# Mutating a nanobody against the protein component of ribonuclease P

A surface that mixes exposed hydrophobic side chains with arginine and lysine poses a double problem: a binder must cover the nonpolar patches while leaving the neighboring charges paired or solvated. The target here, the ribonuclease P protein component from Pseudomonadota, presented such a site to a 122-residue nanobody. All structures and binding effects described here were inferred by computation, not observed.

Target sequence: MTATGPFRRRQRLLDGTDFRRVFQQSDPPRSSDAYLTLLARPDNGLGWPRIGLAIGRKVTLRAVGRNRIKRLARESFRAEQAALPPLDVVVLARPAAAAADNATLWASLARNWKRLRQRCGQSSSSPSESTATS

Starting nanobody: QVQLQESGGGSVQPGGSLTLSCAASGYIDDIFIMGWFRQAPGKENEGVAAILIDDGRTTYADSVKGRFTISRDNAKDTVYLRMNSLKPEDTAIYYCASLTDRPDTGDVYRYWGQGTQVTVSS

Structure prediction before any mutation:
């Protein structure tokens, strides 16, 4: 089986209903660091994960800066999606993310995906080998 | 430490309208979502509407789409819920809520207002 196909539009949060359900949870699974916060709704009923981005002007006034962060978040999601359970995730960025370079943001995304998987994952899957590098 | 104060609740006949408001104060700069939830007696809390503070995107429960509108003022510290075409099943305590991402703790906090009663009956 392959999970490496093109990024399908159904893997985005298509309307605000999905981030409302993430918001409605009393204790949503989450992971954050100095750059980013990932907030999740597990068991979305779809069988595949979805991503939404809440990266607005309080992060940076420059649209190119916001678009850079959004692009990295989507690319990292594409790389992670085979390992993710069927969850909806909202990605929030902090002002420090606008000043960070791409390598720093990529490392932050990777750490946050790993921690979020640990908090939302099902133990039914049998990962071949986990990498210990963050 | 965000304080939320709802107002605008009351009684109205079916088909009527009300506008709720929620004023946020305190540590409001870290709020990224505000919204409205409701709870009828003996029922679970239902998310009604939410707005992303930075870009203004909105979401609605299917039961209120086309009838309710969430909005905020230019100062971003007050949100409104305009409720049109009200039905008896909209009767509930309506709570304003916010979601705040605190960089100093790395945690996400939810704050609730005290609630305002909306009653739709003849």
């Amino acid at each position: 089986m392959t999970a490496t196909g093109p990024f399908r539009r159904r893997q985005r949060l298509l309307d605000g209903t999905d981030f409302r359900r993430v918001f409605q949870q009393s204790d949503p699974p989450r992971s954050s660091d100095a750059y980013l916060t990932l907030l999740a709704r597990p068991d979305n009923g779809l069988g595949w994960p979805r991503i939404g981005l809440a990266i607005g002007r309080k992060v940076t006034l420059r649209a190119v800066g916001r678009n850079r962060i959004k692009r990295l978040a989507r690319e990292s999601f594409r790389a992670e999606q085979a390992a993710l359970p069927p969850l909806d995730v909202v990605v929030l960025a902090r002002p420090a993310a606008a000043a960070a370079d791409n390598a720093t943001l990529w490392a932050s995304l990777a750490r946050n995906w790993k921690r979020l998987r640990q908090r939302c994952g099902q133990s039914s899957s049998s990962p071949s080998e986990s990498t210990a590098t963050s | 430490q965000v304080q939320l104060q709802e107002s605008g609740g009351g009684s109205v006949q079916p088909g009527g309208s009300l506008t709720l408001s929620c004023a946020a104060s305190g540590y409001i700069d870290d709020i990224f979502i505000m919204g409205w939830f409701r709870q009828a007696p003996g029922k679970e809390n239902e998310g009604v509407a939410a707005i992303l503070i930075d870009d203004g995107r909105t979401t609605y429960a299917d039961s209120v789409k086309g009838r309710f509108t969430i909005s905020r003022d230019n100062a971003k510290d007050t949100v409104y819920l305009r409720m049109n075409s009200l039905k008896p099943e909209d009767t509930a305590i309506y709570y304003c809520a916010s979601l705040t991402d605190r960089p100093d703790t790395g945690d996400v906090y939810r704050y609730w207002g005290q609630g305002t009663q909306v009653t739709v009956s003849s």

Residues are numbered sequentially along each chain, not by an antibody convention. Every mutation was made in the binder, on the best design so far, called the template.

Design 1. The computed verdict on D30N/P103D was likely worse binding. In the template, D30 in CDR1 had only grazed target K58, while P103 in CDR3 had rested against target R94. The variant could not be placed reliably on the target, and neither mutation could be blamed individually. Both were discarded.

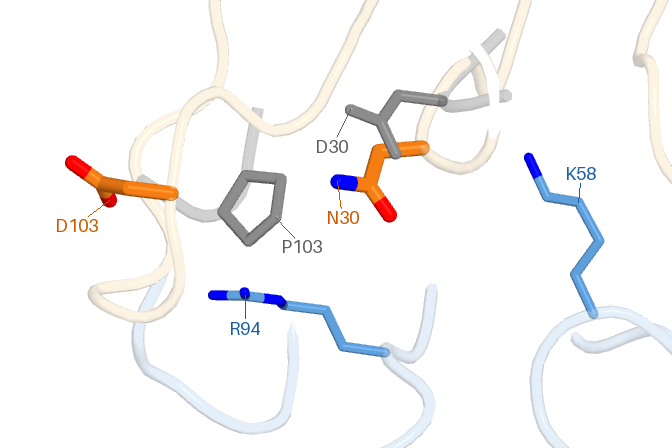
D30N/P103D near target K58 and R94, with old side chains in gray, new ones in orange and target residues in blue. Only one of the repeated predictions is pictured each time, with dashes for its possible hydrogen bonds; the text counts only contacts that most of the models share.

Design 2. Swapping in D54Y/S98T was predicted to weaken binding. D54 in CDR2 had lain against target G56 and K58, and S98 in CDR3 had just reached target F23. Tyrosine may have been too bulky beside that target loop, but no dependable model emerged to separate the two mutations. The template was unchanged.

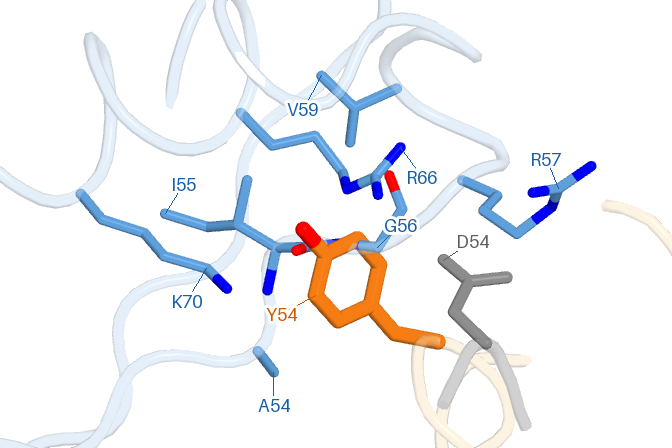
D54Y laid onto the template's pose, near target A54, G56 and R57.

Design 3. With D54Q/L99Y installed, the nanobody was expected to be an inferior binder, and the pair was dropped. Glutamine removed a negative charge beside target K58, while tyrosine enlarged a CDR3 side chain that had packed against target F23. Either could have been costly, and the new contacts remained uncertain.

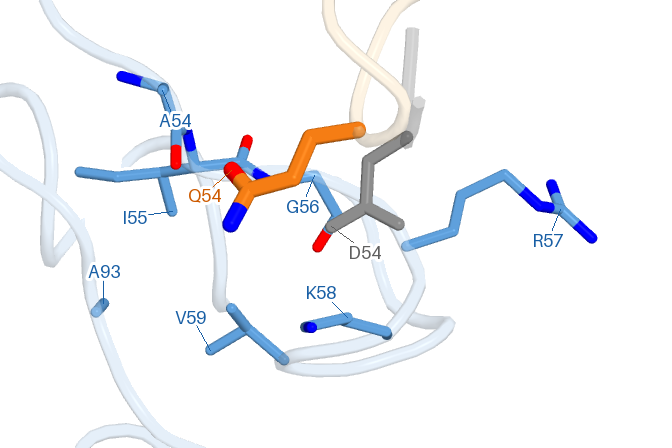
D54Q laid onto the template's pose, near target G56, R57 and K58.

Design 4. Taken on its own, P103Y appeared to favor binding in the model. Proline had touched only target R94, whereas tyrosine packed against both R94 and P95. The broader ring plausibly covered more surface, outweighing a lost contact between binder T59 and target T17. This design became the template.

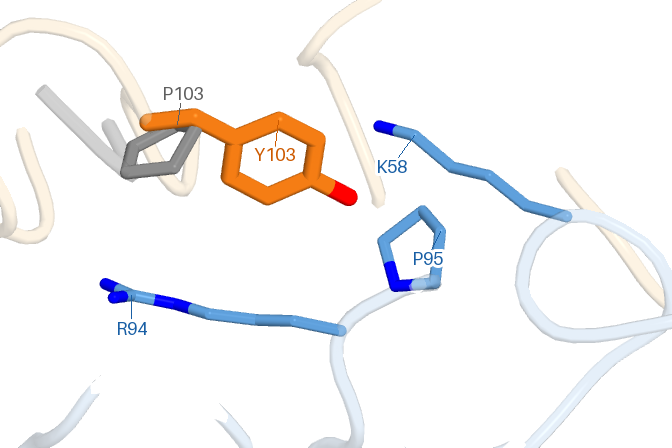
P103Y with target K58, R94 and P95.

Design 5. When T59Q was made, predicted recognition of the target deteriorated sharply, and the mutation was not kept. T59 in CDR2 had sat against target G16 and R20. The longer glutamine may have fitted poorly in these surroundings, although no reliable structure showed how.

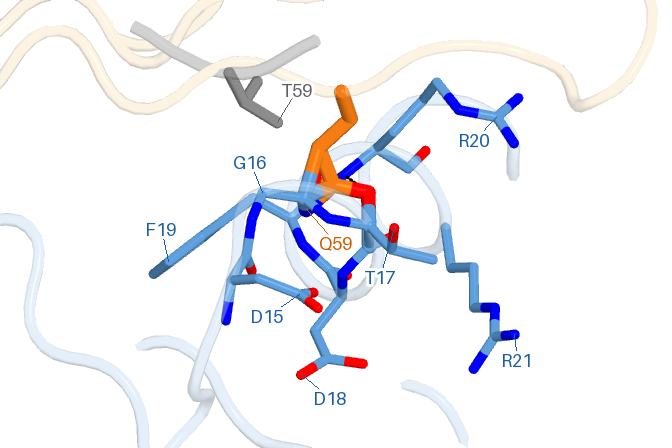
T59Q beside the target segment from D15 to R21.

Design 6. For D107S/V108I, the computed consequence was worse binding. In CDR3, D107 had formed a salt bridge with target R30, and V108 had packed against target R30 and L39. Losing the charge pair was a plausible cause, but with the variant's placement unresolved, crowding by isoleucine could not be excluded. The template stood.

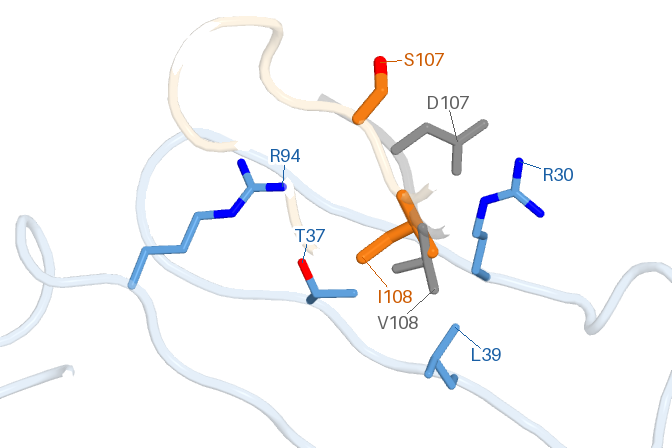
D107S/V108I with target R30, T37, L39 and R94.

Design 7. In short, L99I was predicted to make binding much worse, and it was rejected. Leucine had lain against the ring of target F23. Isoleucine is similarly hydrophobic but branches nearer the backbone, which suggested that shape mattered here, though the variant gave no trustworthy complex to inspect.

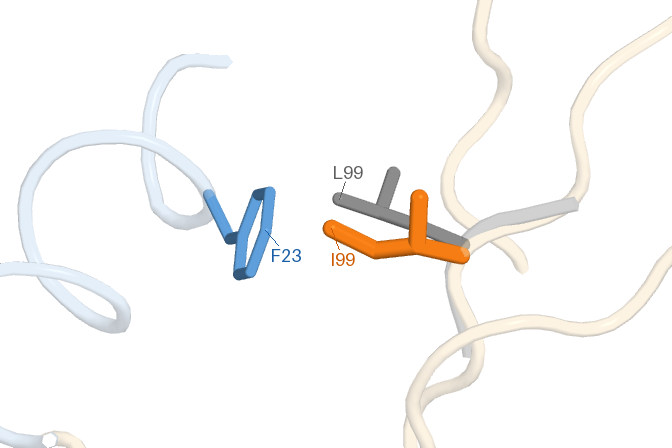
L99I laid onto the template's pose, beside target F23.

Design 8. Introducing L52F left a far weaker predicted binder, so leucine stayed. L52 in CDR2 had made only glancing contact with target A54. Such light contact need not mean room for an aromatic ring, but the variant's binding geometry was uncertain and the contacts did not explain the loss.

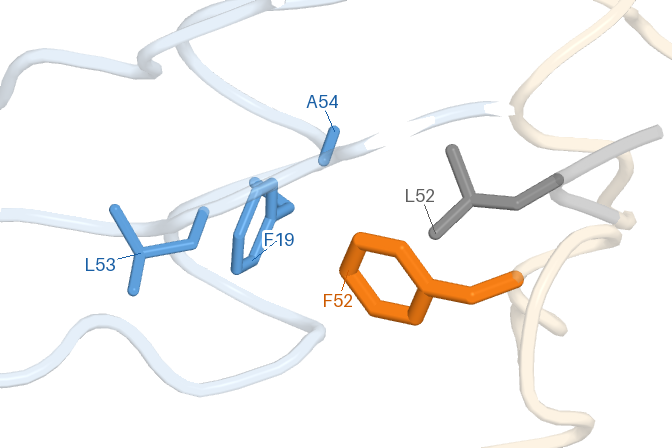
L52F with target F19, L53 and A54.

Design 9. With D54R in place, the binder was predicted to be greatly inferior, and it was set aside. In this template, D54 had packed against target G56 and hydrogen-bonded to the backbone of target R57. No convincing arrangement was found for the variant. A long cation probably suited this basic loop less well than a short hydrogen-bond acceptor.

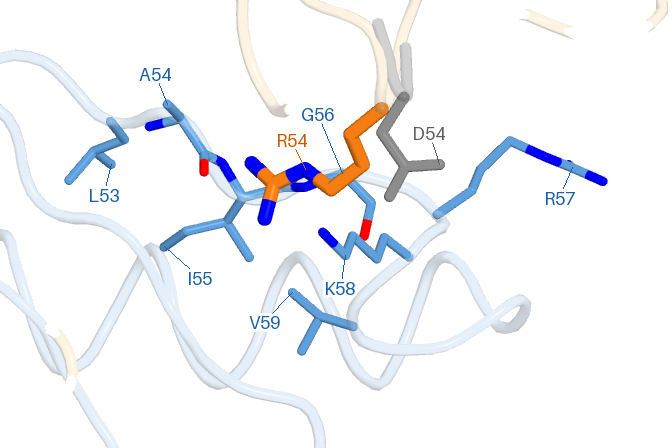
D54R laid onto the template's pose, along target L53 to V59.

Design 10. By itself, R110T appeared to disfavor modelled binding strongly, and arginine was retained. R110 in CDR3 had hydrogen-bonded to the backbone of target F23 and Q25. Threonine was presumably too short to reach those carbonyls, although its own contacts could not be established.

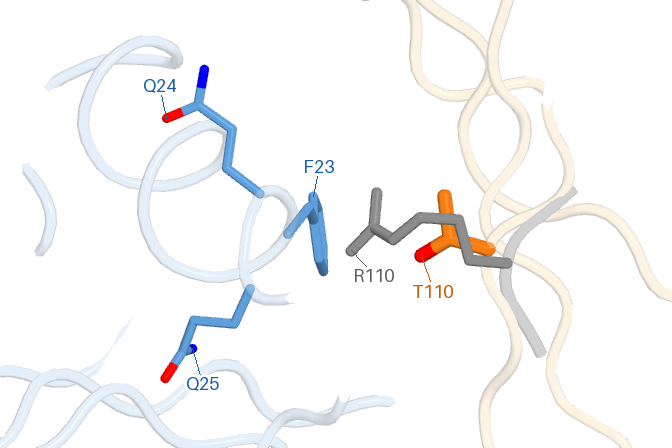
R110T laid onto the template's pose, near target F23, Q24 and Q25.

Design 11. Once A50D was made, computed recognition deteriorated. A50 in CDR2 had no persistent target contact in the template. Aspartate gained packing against target R20, but the hydrogen bond from binder R57 to the backbone of target L53 disappeared. The new group may have disturbed its neighbors, and it was not carried forward.

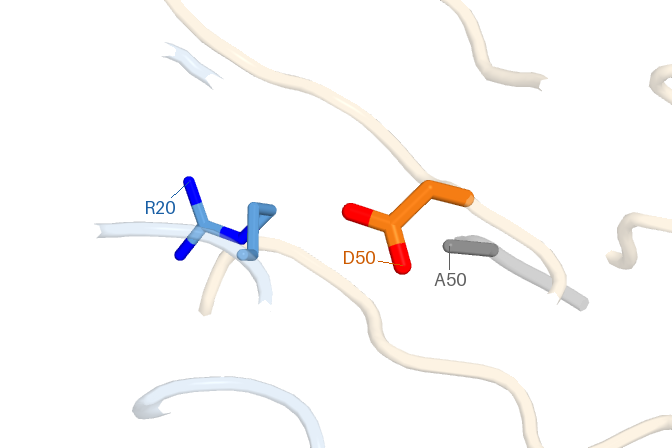
A50D beside target R20.

Design 12. The predicted consequence of A50D/D54E was much worse binding, and the template was kept. No reliable complex showed whether glutamate preserved the contacts of D54 with target G56 and R57. Because A50D alone had cost less, the extra methylene at position 54 probably added to the damage despite the conserved charge.

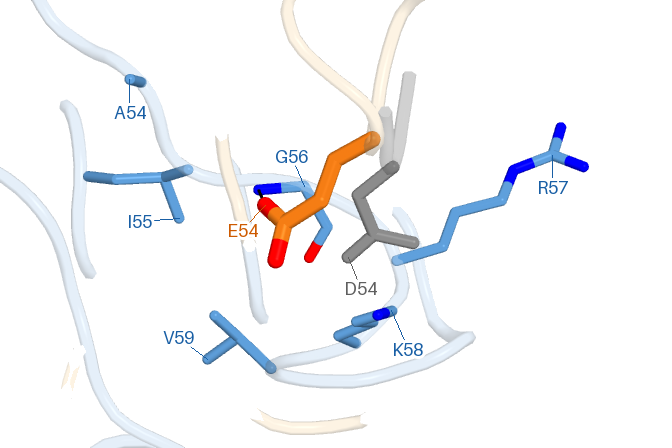
D54E along target A54 to V59.

Design 13. In brief, A50S was predicted to weaken binding, so alanine remained. There had been no steady contact to lose, and the variant's position was uncertain, so contacts offered no explanation. Together with A50D, the result hinted that this position tolerated polar groups poorly.

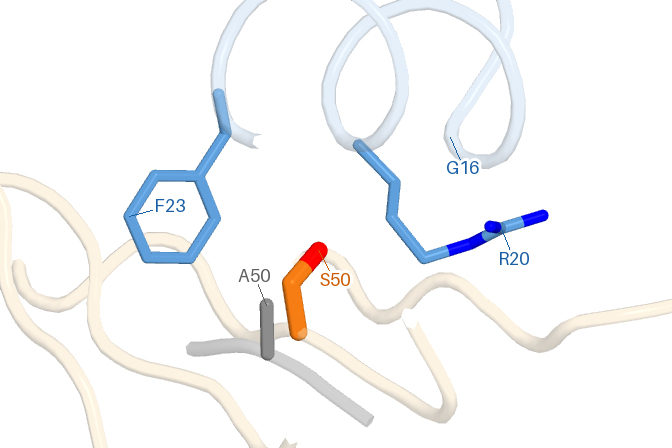
A50S with target G16, R20 and F23.

Design 14. Swapping in D101H gave a stronger predicted binder, which became the template. D101 in CDR3 had hydrogen-bonded to target T37, packed against L92 and formed a salt bridge with R94. Histidine gave up the bridge, kept the other contacts and added packing against T37. Binder Y103 stopped packing against target R94, but new backbone hydrogen bonds linked Y103 and D104 to that arginine, and binder G106 to target T37. Better seating of the loop apparently outweighed the lost charge pair.

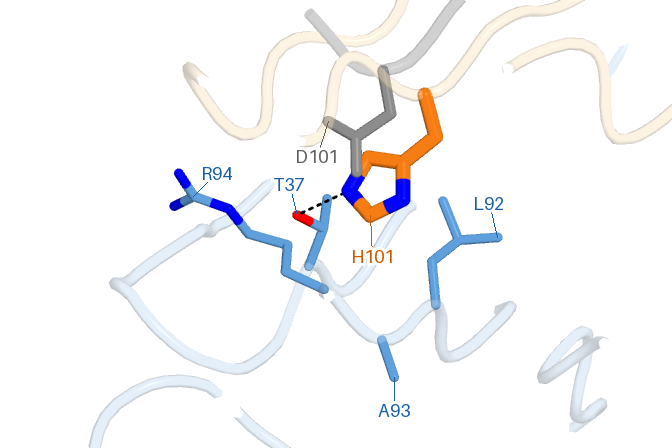
D101H with target T37, L92, A93 and R94.

Design 15. With R57F/T59Q installed, the nanobody was predicted to be a superior binder, and both CDR2 mutations joined the template. Binder R57 had hydrogen-bonded to the backbone of target L53, and T59 to that of target G16. Their replacements both packed against target F19, and Q59 hydrogen-bonded to the backbone of target T17 and F19. Binder R110 also gained contact with target S26. Since T59Q alone had fared badly, glutamine's value seemed to depend on context, perhaps on the neighboring phenylalanine. However, R57F was never tested alone, and the template had meanwhile acquired D101H.

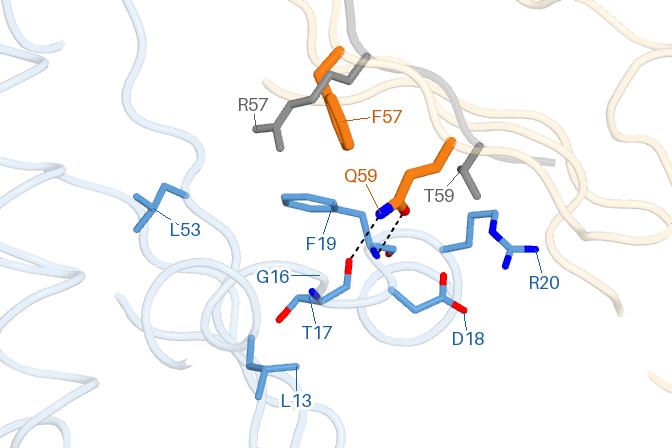
R57F/T59Q with target G16, T17, F19 and L53.

Design 16. Taken as a pair, L99M/H101Y appeared to favor computed binding, and both CDR3 mutations were kept. Methionine, flexible and unbranched, preserved leucine's contact with target F23. Tyrosine retained histidine's hydrogen bond to target T37 and its packing against T37 and L92, and extended onto A93 and R94. That wider coverage offered an explanation, but neither mutation was isolated.

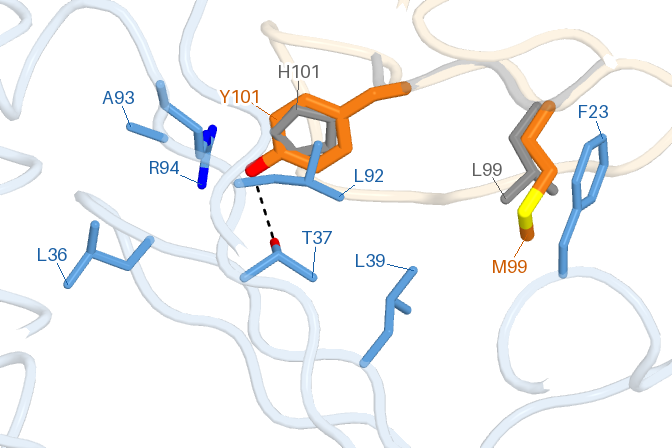
L99M/H101Y with target F23, T37, L92, A93 and R94.

Design 16 was the best overall. It carried R57F/T59Q/L99M/D101Y/P103Y, had a confidently modelled interface, and was predicted to bind far better than the starting nanobody.

Final sequence: QVQLQESGGGSVQPGGSLTLSCAASGYIDDIFIMGWFRQAPGKENEGVAAILIDDGFTQYADSVKGRFTISRDNAKDTVYLRMNSLKPEDTAIYYCASMTYRYDTGDVYRYWGQGTQVTVSS

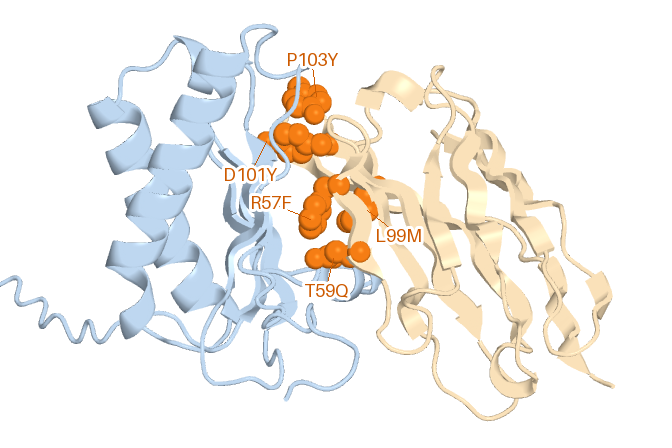
The final complex, with the target in pale blue, the binder in pale orange and side chains that differ from the start as orange spheres.

The predictions favored a binder that covered the target's exposed nonpolar surface. Target F23 was met by binder I33, F37, A97 and M99, and target F19 by I33, L52, F57 and Q59. Position 99 accommodated leucine or methionine, while glutamine at 59 succeeded only in designs that also had phenylalanine at 57. Aromatic rings were favored at binder 101, over target T37 and L92 to R94, and at 103, against target K58 and P95.

Around this packing, the predictions favored keeping polar side chains of the appropriate reach: a short aspartate at binder 54 for the backbone of target R57, a long arginine at 110 for the backbone of target F23 to Q25, and probably aspartate at 107 for target R30. They disfavored branching near the backbone at 99, an aromatic ring at 52, polar groups at 50 and longer side chains at 54. Although the site was rich in basic residues, neither added aspartate came with better predicted binding, and the gains instead accompanied aromatic packing and hydrogen bonds involving the backbone.